Designing a nanobody against a glyoxalase-family protein

Our target is a Roseobacteraceae protein of the glyoxalase/bleomycin resistance protein/dioxygenase superfamily. The site is a stretch of strands and neighboring loops, mixing hydrophobic and aromatic side chains with arginines.

Here is the target: MTVRTLAPMLPVADIDAARDFLRDCLGFEETYRDDNHSYCERDNGVIRLINAPPDADMDDPARQLVIYMDVDDADDIYAKHKNALEALPDRHFRAPFDRPYGQREFHAIHGPFLFMVGHKIKGAQ

And here is the starting nanobody: EVQLVESGGGVVQPGGSLRLSCVASRIKRLSYDMAWYRQTPGNQRDWLATIVGQSFIKYADSVKGRFTVSRDNAKNTVYLQMNSLRPEDTALYYCRDDERDYWGQGTLVTVSS

Numbering is sequential along each chain rather than by an antibody scheme. Every structure and verdict on binding here is computed, and none is measured.

At the outset, binder Y32 in CDR1 rests on target Q64 and L114, and binder D33 pairs with target R99. Framework W47 and CDR2's F56 and K58 gather around target Y101, while binder V52 meets target M116. CDR3 lies by target R91 and R94. Each mutant is made from, and judged against, the best design so far, the incumbent.

1. We begin in CDR1 with R to Y at position 29, where the arginine only grazes target Q64. Predicted affinity is essentially unchanged, so the starting design stays. The tyrosine lies against target D59, D60 and P61, but that added contact brings no evident benefit.

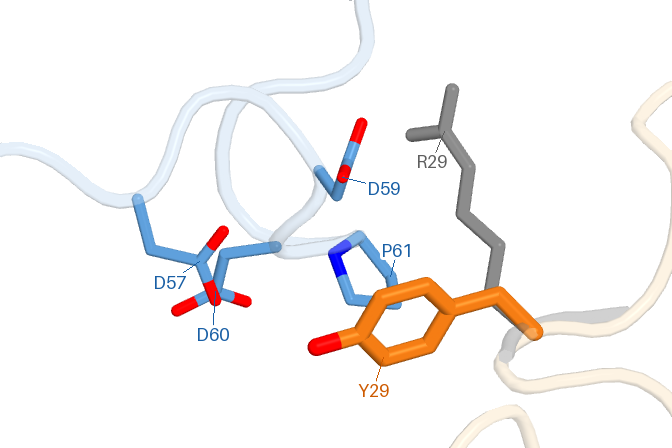
R to Y at position 29 near target D59, D60 and P61, with the old binder overlaid on the new pose, the old side chain gray, the new orange and target residues blue. Here and below, any dashes link polar atoms that lie close in one sampled model; some don't hold up in repeat predictions, and the text doesn't count them.

2. Next is D to T at position 98 in CDR3, whose backbone hydrogen-bonds to target R94. The calculation has no preference, and we keep aspartate. Threonine preserves that bond and touches target F97, while binder E99 gains a hydrogen bond to target H107. Perhaps the backbone matters most here.

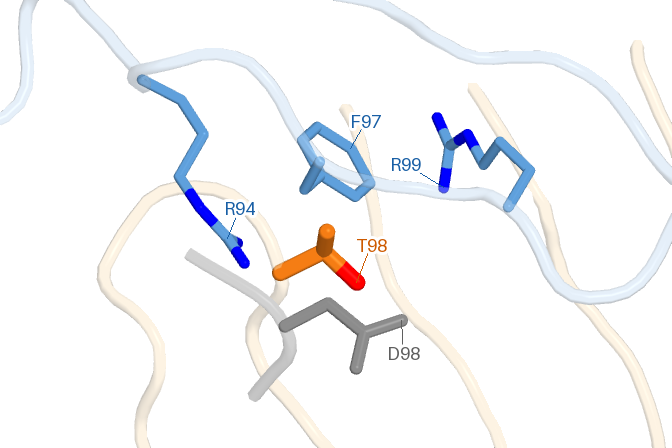
D to T at position 98, with target R94, F97 and R99.

3. Also in CDR3, we try D to E at position 101, where aspartate has no lasting target contact. This mutant outperforms the incumbent in silico and replaces it. Glutamate forms a salt bridge with target R94, probably because its extra methylene supplies the reach.

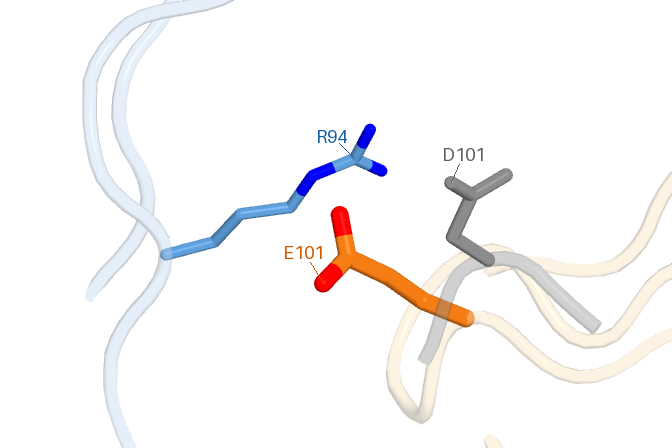
D to E at position 101, with target R94.

4. Three edits arrive together: L to R at position 30, R to T at position 100, and E to D at position 101. Beforehand, the leucine has no stable partner, the arginine leans on target R91, and the glutamate pairs with target R94. The result is a tie by the score, and none is kept. In a shifted pose, binder R30 meets target P61 and Q64, binder T100 still touches target R91, and binder D101 lacks the salt bridge. Gains and losses may cancel.

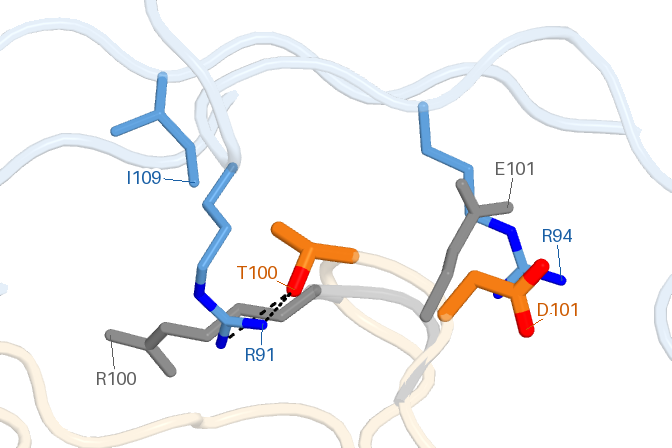
R to T at position 100 and E to D at position 101 near target R91 and R94, with the old binder overlaid on the new pose.

5. In CDR2 we make G to L at position 53, where glycine scarcely reaches target V66. Predicted affinity is much higher, and this becomes the incumbent. Leucine settles against target Q64, V66 and L114, plausibly covering a largely hydrophobic patch that glycine leaves open. The pose also moves, letting binder Y32 hydrogen-bond to target H107 and binder D33 pair with target R94.

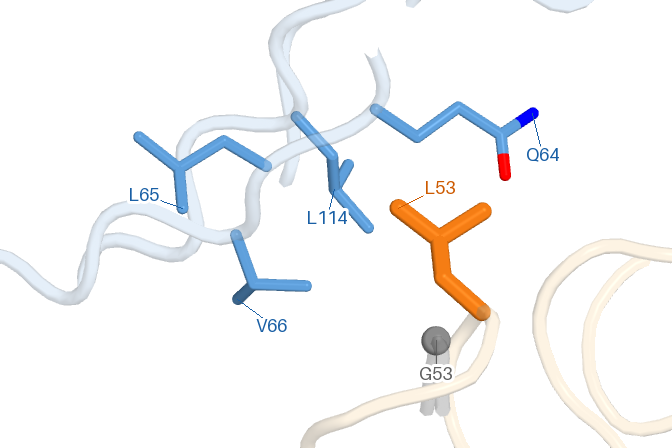
G to L at position 53, with target Q64, V66 and L114.

6. Now take D to I at position 98. Here the aspartate has its backbone bond to target R94 plus a salt bridge to target R99. The two designs perform alike in silico, so the incumbent stands. Isoleucine retains the backbone bond, and its contact with target F97 may offset the lost charge pairing.

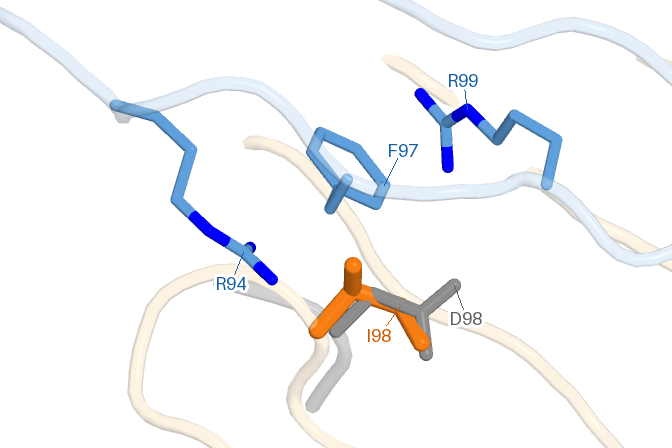
D to I at position 98, with target R94, F97 and R99.

7. What about T to Y at position 50? This CDR2 threonine just brushes target R99 and Y101. The calculation disfavors the mutant, and we drop it. Tyrosine presses on target R99, P100 and Y101, but binder V52 leaves target M116, suggesting that the large ring disturbs nearby packing.

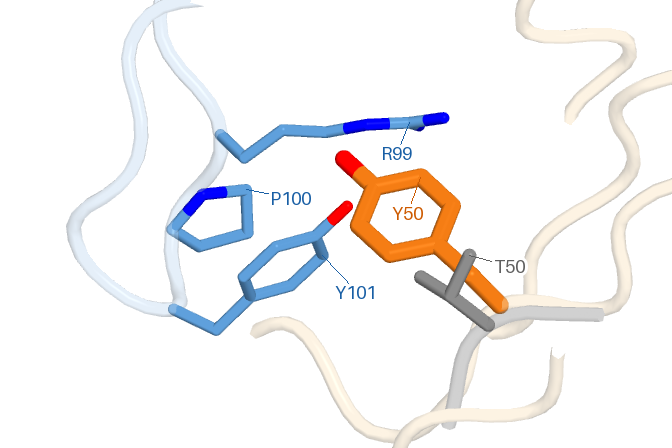
T to Y at position 50, with target R99, P100 and Y101.

8. With D to E at position 98, we lengthen the acid that engages target R94 and R99. Predicted affinity holds level, and aspartate stays. Glutamate keeps the backbone bond without the salt bridge, again suggesting that this bridge is dispensable.

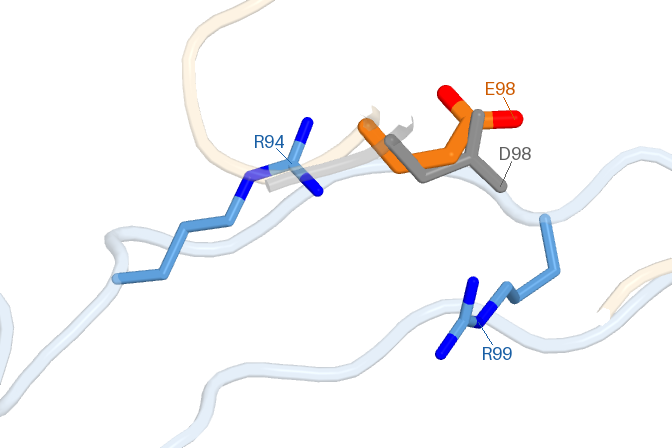
D to E at position 98, with target R94 and R99.

9. Back in CDR2, F to M at position 56 replaces a ring resting on target M116. The mutant is inferior by the score and is set aside. Methionine reaches the same residue, but binder Y32 loses target H107 and I109, and binder D33 loses target R94. The rigid ring may help hold the wider interface in place.

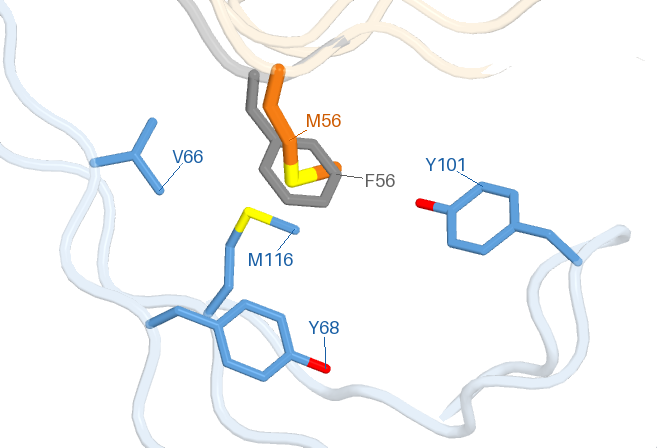
F to M at position 56, with target Y68, Y101 and M116.

10. This mutant combines T to I at position 50, L to R at position 53, and E to D at position 101. The threonine skims target R99 and Y101, the leucine covers target Q64, V66 and L114, and the glutamate pairs with target R94. The calculation favors the combination, and all three edits carry forward. Binder I50 fits against target R99, P100 and Y101. Binder R53 keeps leucine's contacts and adds a hydrogen bond to the backbone of target P112, while binder D101 falls out of steady contact. The CDR2 gains plausibly outweigh that loss, though we cannot credit any single edit.

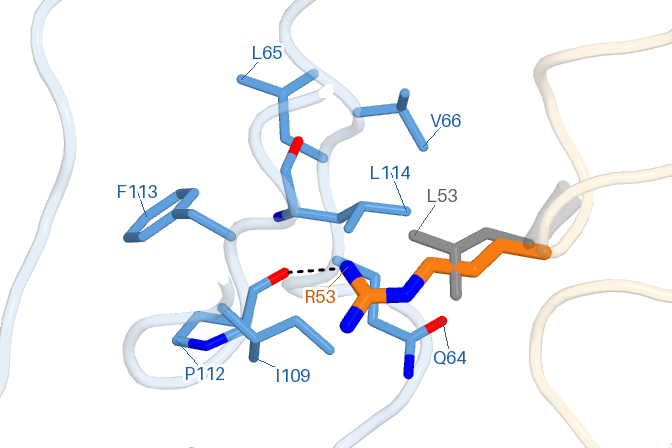
L to R at position 53, with target Q64, V66, P112 and L114.

11. In CDR1, D to G at position 33 changes a residue salt-bridged to target R94 and R99. Predicted affinity is lower, so aspartate remains. Glycine makes no persistent contact, and the missing charge pairing is the likely cost.

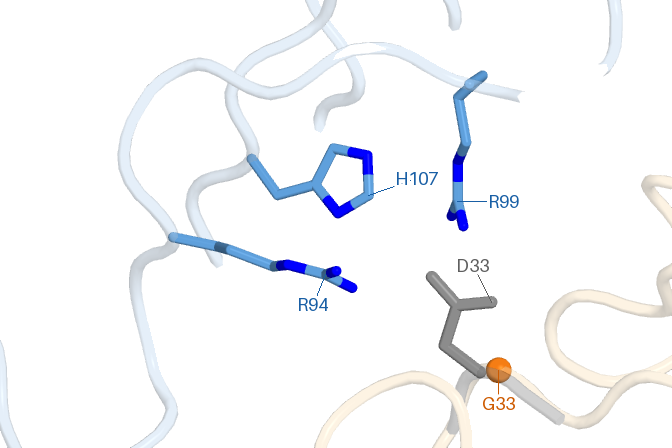
D to G at position 33, with target R94, R99 and H107.

12. Consider K to Y at position 58, where the CDR2 lysine lies along target Y101. This mutant underperforms badly in silico and is discarded. Tyrosine still meets that residue, but binder I50, V52 and F56 lose target P100, M116 and Y68, respectively. A stiff ring may crowd a spot that accommodates flexible lysine.

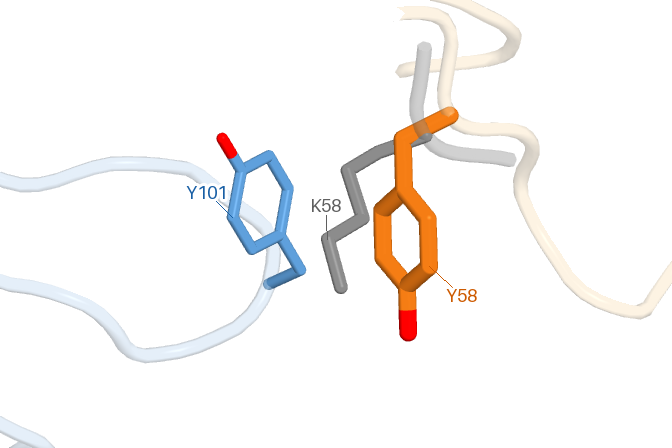
K to Y at position 58, with target Y101.

13. Nearby is S to T at position 55, where serine has only glancing contact with target V66. The score does not separate the designs, and serine stays. Threonine is just as peripheral, which probably explains the tie.

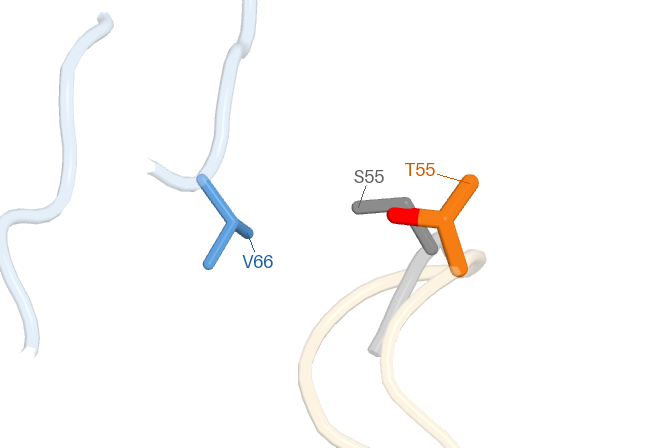
S to T at position 55, with target V66.

14. We turn to Y to K at position 32. The tyrosine hydrogen-bonds to target H107 and sits against target I109 and L114. The incumbent is superior by the score and stays. Lysine keeps those contacts but brings positive charge close to target R94 and R99, so repulsion is the likely problem.

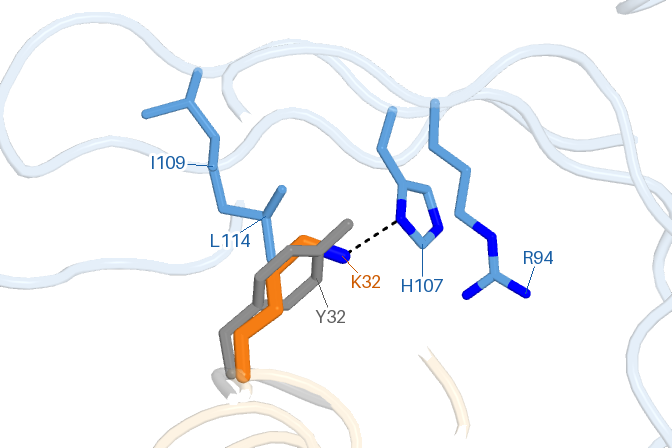
Y to K at position 32, with target R94, H107, I109 and L114.

15. Next door, D to E at position 33 extends the acid paired with target R94 and R99. Predicted affinity is far lower, and the edit is dropped. Both salt bridges survive, yet binder I50, V52 and F56 each lose a packing contact. Accommodating the longer acid may pull CDR2 out of its fit.

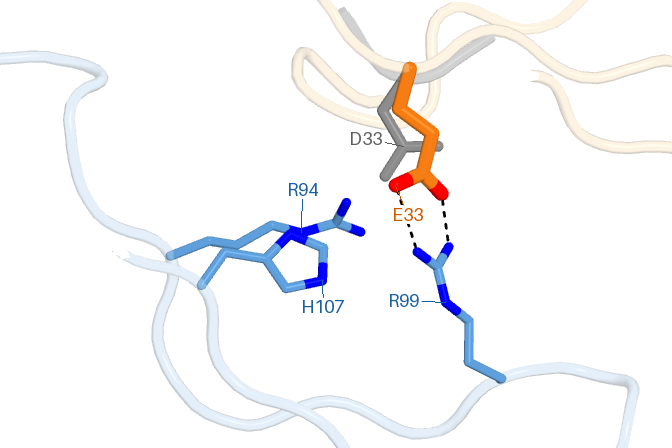
D to E at position 33, with target R94, R99 and H107.

16. Here we combine R to N at position 53, S to F at position 55, and D to V at position 98. The arginine engages target Q64, V66, P112 and L114, the serine grazes target V66, and the aspartate pairs with target R94 and R99. The calculation strongly disfavors this mutant, and nothing carries forward. Binder N53 hardly reaches target V66, binder F55 finds no steady partner, and binder V98 keeps the backbone bond and touches target F97. The pose shifts, separating binder Y32 from target H107. Losing the long side chain at position 53 is a plausible cause, but it is not isolated.

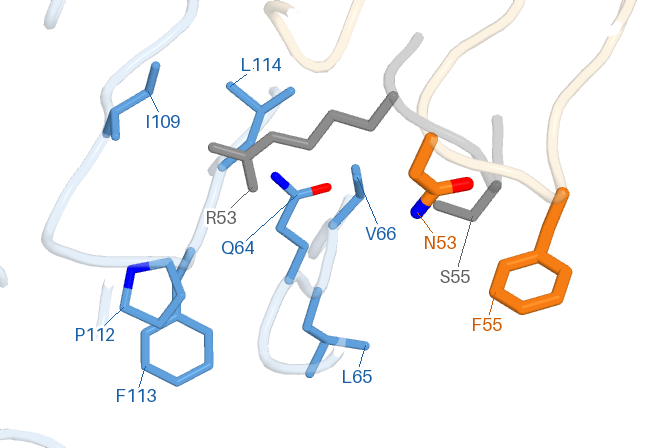
R to N at position 53 and S to F at position 55, with target Q64, V66, P112 and L114.

17. Now comes R to D at position 53 alone, replacing the arginine that spans target Q64, V66 and L114 and bonds to target P112. The mutant underperforms by a wide margin in silico, so arginine stays. No reliable pose emerges, leaving no contacts to interpret, though a short acid seems ill suited to a largely hydrophobic patch.

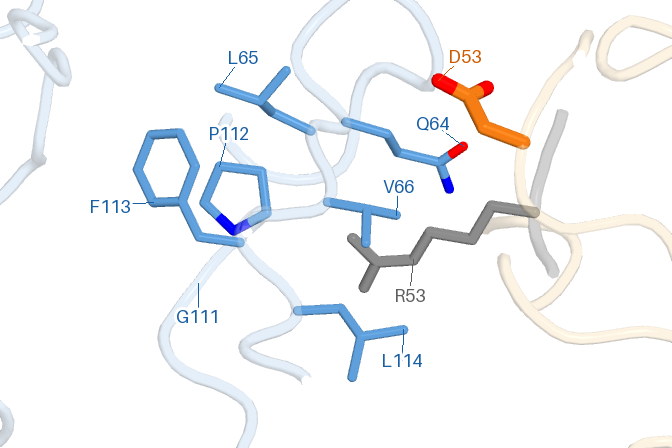
R to D at position 53, with target Q64, V66, P112 and L114.

18. With D to L at position 33, a hydrophobic side chain replaces the partner of target R94 and R99. This is far inferior by the score, and the incumbent holds. The binder cannot be placed with confidence, so we can only infer that leucine leaves those arginines without a needed countercharge.

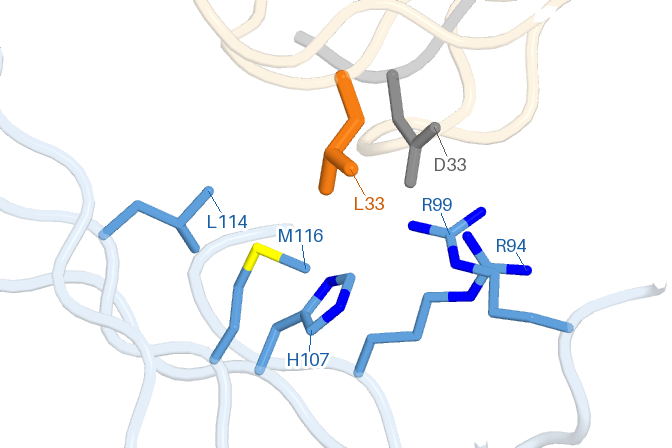
D to L at position 33, with target R94, R99 and H107.

The overall best is therefore mutant 10, with a confidently modelled interface and far higher predicted affinity than the start. Its net edits are T to I at position 50 and G to R at position 53, since position 101 is aspartate again.

Here is its sequence: EVQLVESGGGVVQPGGSLRLSCVASRIKRLSYDMAWYRQTPGNQRDWLAIIVRQSFIKYADSVKGRFTVSRDNAKNTVYLQMNSLRPEDTALYYCRDDERDYWGQGTLVTVSS

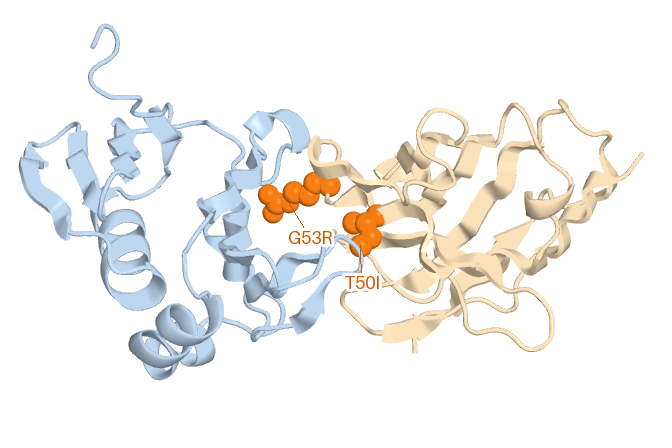
The whole final complex, with the target pale blue, the binder pale orange and side chains that differ from the start as orange spheres.

So what does this target want? The predictions favor a side chain at binder position 53 with enough hydrocarbon to cover target V66 and L114, as leucine and arginine do. They favor aspartate specifically at position 33, facing target R94 and R99, and tyrosine over lysine at position 32. Around target Y101 and M116, they favor keeping binder F56 and K58, with I50 supported only as part of a combination. Binder position 98 tolerates several side chains while its backbone bond persists, and glutamate at position 101 helps when tested alone, though the best design does without it. The calculations argue against tyrosine at positions 50 and 58, a short acid at 53, positive charge at 32, and even a modest lengthening of the acid at 33.